Scientist: The surface this nanobody covers is a stretch of helices and loops, with hydrophobic side chains among polar ones, on a bacterial MerR family transcriptional regulator.

The target: MTKQQHRIEITTLCRHYQVERTFFSLLSDIGLIETITIQDSLYVDETDIRLIDKIIRLHRELNINPEGIDVIINLLDRIDDLEQQLTASQNRLGLYENN

The starting nanobody: QVKLEESGGGLVQAGRSLRLSCAASEHTSSYDVMGWFRQAPGKERESVAVINTSDGRTSYADSVKGRFTISRDNAKKTLYLQMNSLKPEDTAVYYCAAINVFPEIEVSWGQGTQVTVSS

Co-folded model of the target and the binder:
């Protein structure tokens, strides 16, 4: 069975961000990210990369523990929702712009 | 842009309490998250406590849970940190921070206030 793929293996993220695999396991355990196991390897959906980047930046730059990152991340989900609503509204308005 | 000014630091004996204040130039609800951070000599700055300004959720570093309480008074544009049962290892410069998460994560820092806990 072939799955439609926009997934990134965790080991790739570990190399890119220079964090240990246990960091991602912790994030999954507390519910901040969702991981998928395929043939003994862990993956994340590519659409979650923007979220993961923000989590890594909060952790590295501010030295915030996972519970604090959880507090912050709820706000990011709401911002993404509002951005999607704004984009939809802007697309409707685009028909009325001169030129 | 928020301007942040910490106060209330000083020298205090172990086991005693201290209350830090952070005066902000804007209402605390103008930022998504506010928090207290600290930096001890020779160590990296670390998160002490954060508060989500919309829903009031808080989180604390393990080393301060049960002893420190973050709170805010939006009308007075002030963030607080109540520090009880202070220990010598709490000695650090404490920084107030306002965190904006949209469109990118941005942090505004205060200048810091020294807390020194003697045994």

Colleague: Numbering is sequential along each chain, with no antibody scheme. Every structure and outcome here is computed, and nothing is measured.

Scientist: Binder Asn52 in CDR2 hydrogen-bonds to the target's Val71 backbone, and Val101 in CDR3 lies against target Ile72 and Leu76. How do N52I and V101E alter the interaction?

Colleague: It is predicted to be diminished, with no reliable pose. Isoleucine cannot make that side-chain bond, and glutamate brings charge to a greasy patch; either could matter.

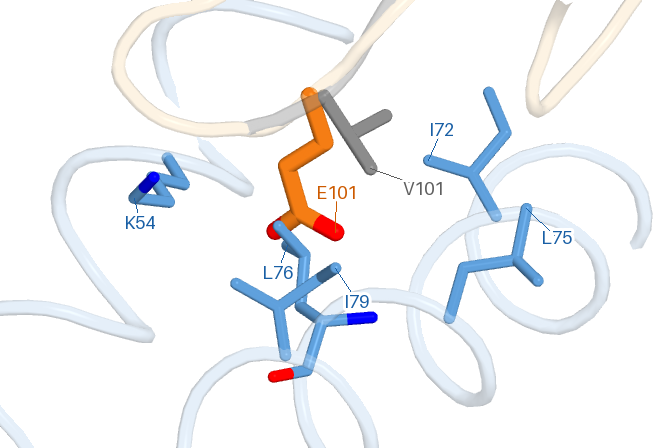
V101E overlaid on the earlier pose near target Ile72 and Leu76, with the old side chain gray, the new orange and target residues blue. In every panel, a dashed line is a polar contact in that particular model; the text goes by what most predictions agree on, which may be fewer bonds.

Scientist: Binder Ile105 in CDR3 rests on target Lys54 and Leu58. Is a variant with N52M, V101L and I105E predicted to bind more strongly?

Colleague: No, it appears far weaker, and its placement is uncertain. Glutamate may suit the lysine but not the leucine, and the Asn52 side chain is gone again.

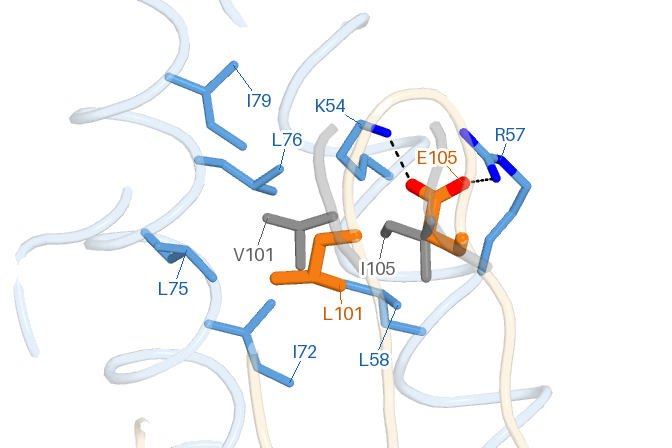
V101L and I105E near target Lys54, Leu58, Ile72 and Leu76.

Scientist: In CDR2, Val50 touches target Val71 and Ser59 bonds to the target's Gly68 backbone, while Glu104 in CDR3 grazes target Lys54 and Arg57. Do V50L, S59M and E104Y loosen the hold?

Colleague: Yes, the predicted hold is reduced. No dependable pose emerges, so crowding or the lost serine hydroxyl are only guesses.

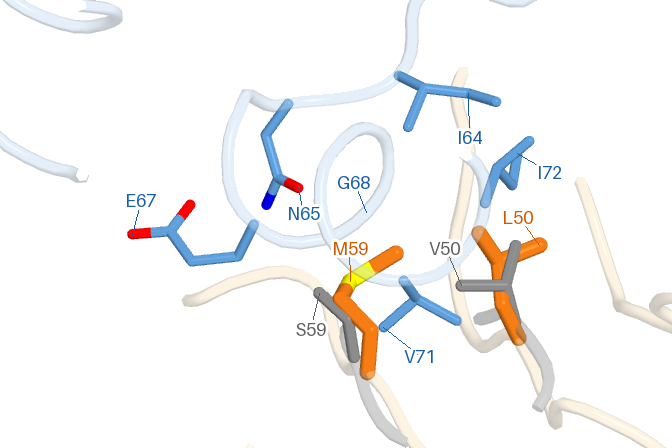
S59M and V50L near target Ile64, Gly68 and Val71.

Scientist: The binder's Arg57 forms a salt bridge with target Asp70, and its Thr58 brushes target Val71. What do R57M, T58V and S59F do?

Colleague: They weaken the modelled interaction and leave the pose unresolved. Methionine cannot pair with aspartate, which may contribute.

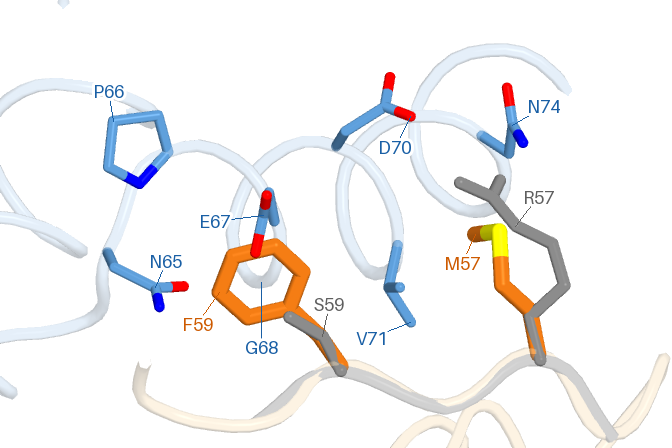
S59F and R57M overlaid on the earlier pose near target Gly68, Asp70 and Val71.

Scientist: Asp32 in CDR1 touches target Leu75, and the backbone of Pro103 in CDR3 bonds to target Lys54. Should D32W, R57W and P103W bind more strongly?

Colleague: No, predicted binding is much weaker, without a trustworthy pose. Three bulky rings may not fit, and the salt bridge is forfeited.

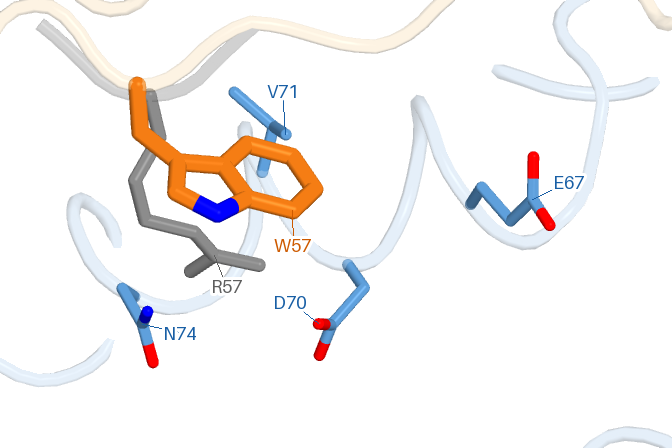
R57W overlaid on the earlier pose near target Asp70 and Val71.

Scientist: Val33 in CDR1 sits against target Ile72, and Val107 in CDR3 against target Leu62. Do V33A and V107T reduce the hold?

Colleague: No, the predicted hold becomes far firmer, and this becomes the parent sequence. Ala33 still meets target Ile72, while Thr107 only skims target Leu62. Binder Val50 gains target Ile64, Gly68 and Ile72, though framework Phe37 loses Ile64. Smaller alanine may let CDR2 settle closer, but neither mutation is tried alone.

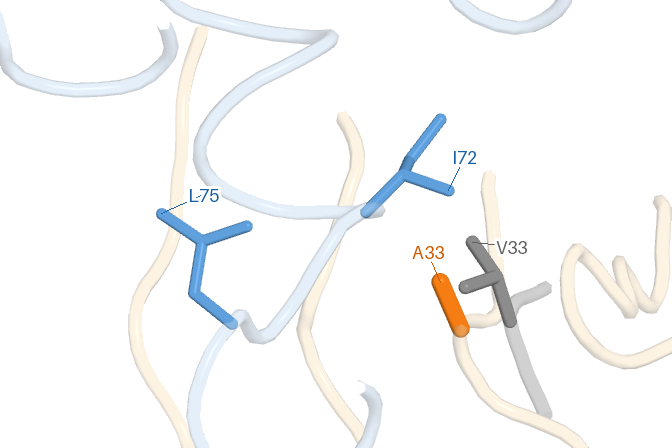
V33A near target Ile72 and Leu75.

Scientist: Binder Asn52 still bonds to target Val71, and Glu104 hardly reaches target Lys54. How do N52H and E104D affect the interaction?

Colleague: The prediction is greatly diminished, with no settled pose. Histidine can donate a hydrogen bond, but its ring may not match asparagine's geometry.

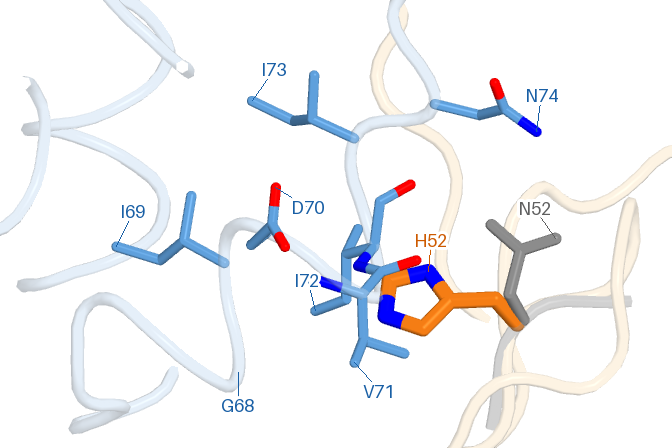
N52H overlaid on the earlier pose near target Asp70, Val71 and Ile72.

Scientist: Binder Ser59 bonds to target Gly68 and touches Val71. Binder Val101 now contacts target Leu58 and Ile73, with its backbone bonded to Lys54. Are S59Y, V101S and E104D predicted to strengthen binding?

Colleague: Yes, it appears stronger, and all three enter the parent sequence. Tyr59 spreads over target Ile64, Asn65, Glu67, Gly68 and Val71, hydrogen-bonding to Asn65. Ser101 keeps the backbone bond and adds bonds to target Asp77 and the Asn74 backbone. Binder Asp32 also bonds to Asn74, though Val50 loses some packing. The ring and hydroxyls plausibly explain the gain. Asp104 remains peripheral, which points to histidine as the previous variant's problem.

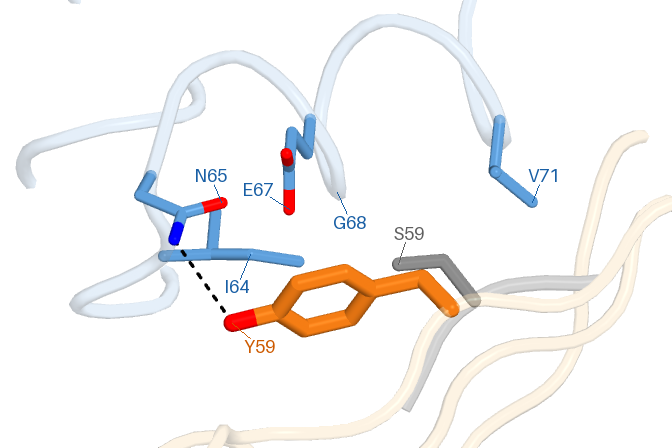
S59Y near target Ile64, Asn65, Glu67, Gly68 and Val71.

Scientist: Binder Ser101 has those polar partners, and Ile105 lies along target Lys54, Arg57 and Leu58. Do S101G and I105V loosen the hold?

Colleague: Yes, the computed hold drops sharply. Val105 keeps the same neighbors, but Gly101 makes only glancing contacts, and binder Asp32 lets go of target Asn74. The missing hydroxyl is the likelier cause.

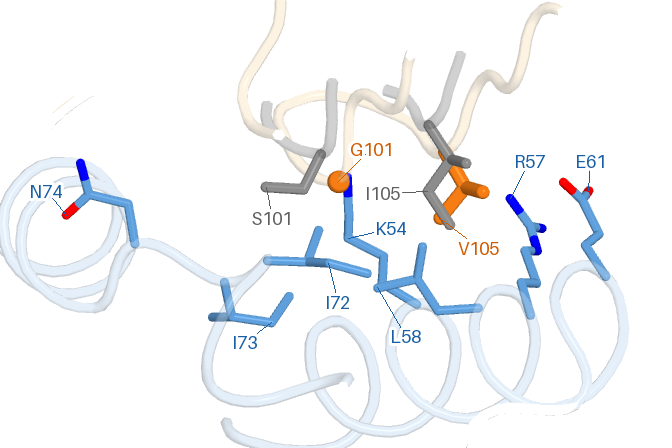
I105V and S101G near target Lys54, Arg57, Leu58 and Asn74.

Scientist: Binder Asp32 bonds to target Asn74, and Tyr59 covers the patch around target Asn65. What follows from D32S and Y59L?

Colleague: The predicted interaction is much diminished. Ser32 just brushes target Ile72 and Leu75, and Leu59 retains only target Glu67 and Gly68. Binder Ser101 and Phe102 lose target Asn74 too. Both replacements probably lack the necessary reach.

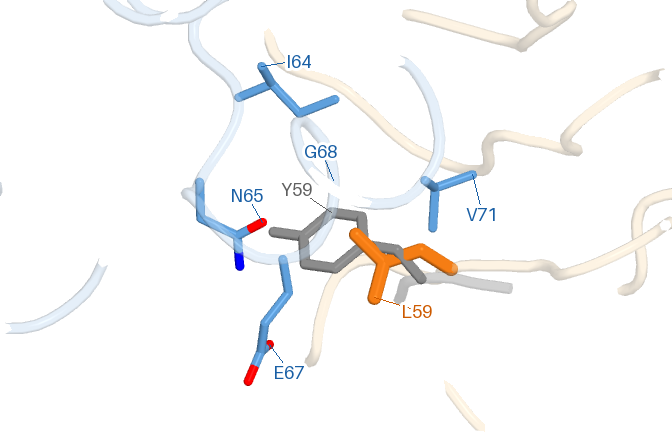
Y59L near target Ile64, Asn65, Glu67, Gly68 and Val71.

Scientist: Thr28 in CDR1 has no lasting contact, while Phe102, beside Ser101, rests on target Asn74, Leu76 and Asp77. Would T28L, S101V and F102L bind more strongly?

Colleague: No, they appear far weaker in the prediction. Leu28 stays uninvolved. Val101 touches target Ile73 and bonds through its backbone to target Arg57, which Leu102 scarcely reaches. CDR3 seems to shift away from target Asn74 and Asp77 without the hydroxyl and ring.

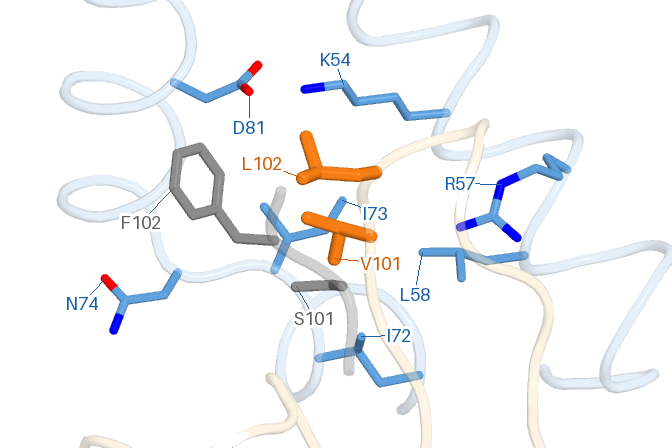
S101V and F102L near target Arg57, Ile73 and Asn74.

Scientist: Binder Ala33 meets target Ile72, and Asp32 and Phe102 both contact target Asn74. Do D32Y, A33L and F102Y reduce the hold?

Colleague: Yes, the expected hold is greatly reduced, and no convincing pose forms. Each side chain grows, so crowding is possible, consistent with the earlier gain when position 33 shrinks.

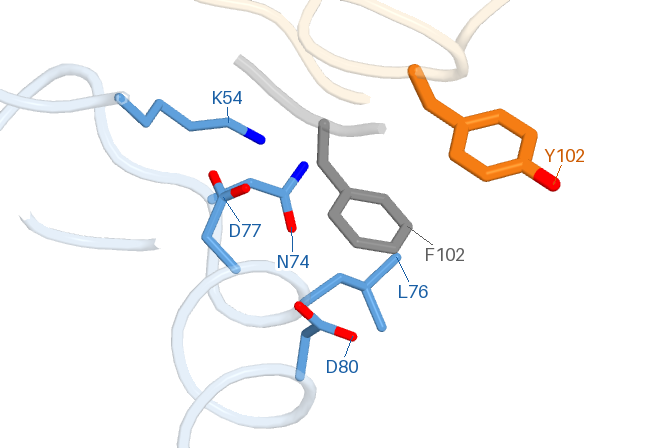
F102Y overlaid on the earlier pose near target Asn74, Leu76 and Asp77.

Scientist: Binder Arg57 pairs with target Asp70, Ile99 in CDR3 touches target Leu62 and Ile72, and Ser101 bonds to target Asp77. How do R57G, I99V and S101R change things?

Colleague: The modelled interaction is severely diminished, with the pose undetermined. Glycine abandons the salt bridge, and arginine may be too long for serine's place, even with an aspartate nearby.

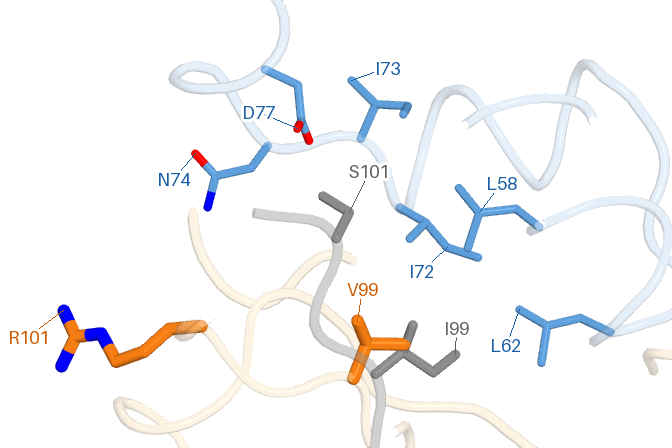
S101R and I99V overlaid on the earlier pose near target Leu62, Ile72 and Asp77.

Scientist: Binder Asn52, Tyr59 and Ser101 bond to target Val71, Asn65 and Asp77, respectively. Are N52L, Y59L and S101M predicted to bind more strongly?

Colleague: No, binding appears much weaker, and the nanobody has no clear placement. Hydrophobic replacements presumably cannot make up for those side-chain bonds.

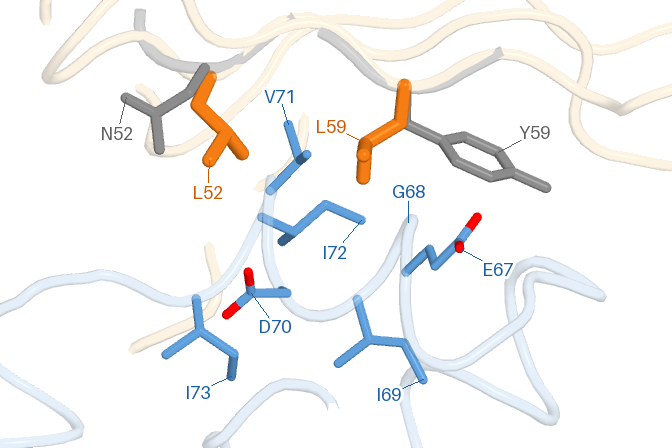
Y59L and N52L overlaid on the earlier pose near target Glu67, Gly68 and Val71.

Scientist: Asn52 bonds to target Val71, while Ser101 and Phe102 meet target Asn74 and Asp77. Do N52F, S101Q and F102D loosen the hold?

Colleague: Yes, the predicted hold falls steeply, leaving no credible pose. Among several possible causes, Asp102 could repel target Asp77.

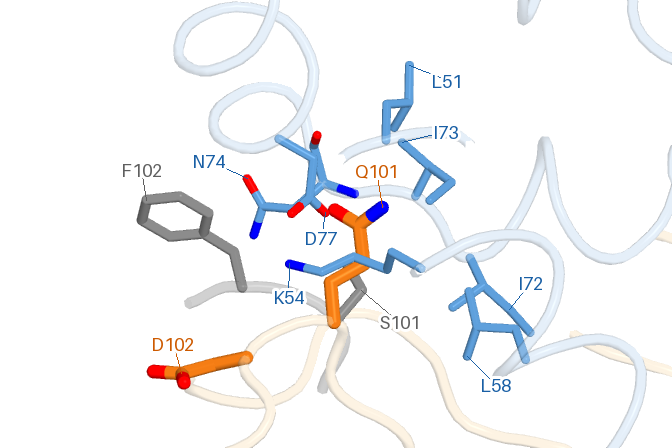
S101Q and F102D overlaid on the earlier pose near target Lys54, Asn74 and Asp77.

Scientist: Binder Arg57 engages both the side chain and backbone of target Asp70, and Ser101 bonds to target Asn74 and Asp77. What do R57K and S101Y do?

Colleague: The computed interaction is greatly diminished, again without a reliable pose. Charge and hydroxyl both survive, so shape may matter: lysine lacks arginine's forked tip, and tyrosine dwarfs serine.

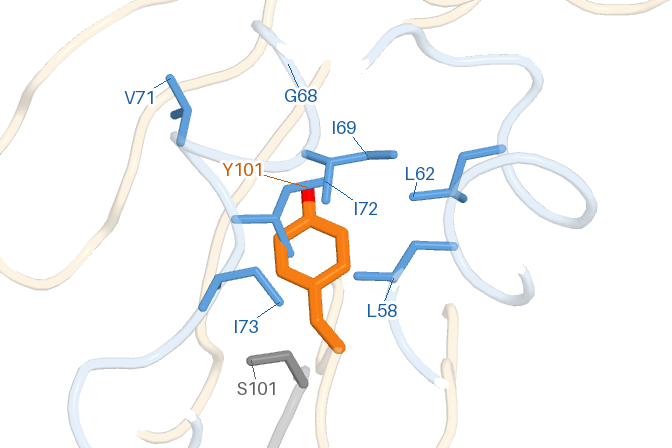
S101Y overlaid on the earlier pose near target Leu58, Ile72 and Ile73.

Scientist: Which design comes out best overall?

Colleague: The one carrying V33A, S59Y, V101S, E104D and V107T. It has a confidently modelled interface and is predicted to bind far better than the start.

Its sequence: QVKLEESGGGLVQAGRSLRLSCAASEHTSSYDAMGWFRQAPGKERESVAVINTSDGRTYYADSVKGRFTISRDNAKKTLYLQMNSLKPEDTAVYYCAAINSFPDIETSWGQGTQVTVSS

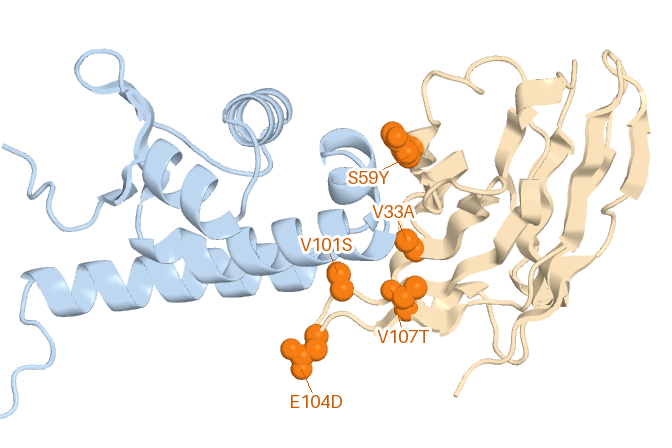
The final complex, with the target pale blue, the binder pale orange and side chains that differ from the start as orange spheres.

Scientist: What does this target want from a binder?

Colleague: The predictions favor nonpolar cover for target Leu58, Leu62, Val71 and Ile72, supplied by binder Ala33, Val50, Ile99 and Ile105, with framework Phe37 and Trp109. Around that, they favor well-fitted polar partners: Asn52 for the target's Val71 backbone, Arg57 for its Asp70, Asp32 for its Asn74, and small Ser101 for its Asn74 and Asp77. Rings suit two binder positions, Tyr59 over target Asn65 and Phe102 against target Leu76.

They disfavor bulk at binder positions 32, 33 and 101, and replacing Asn52 or Arg57. Since the mutations all come in groups, these preferences remain inferences.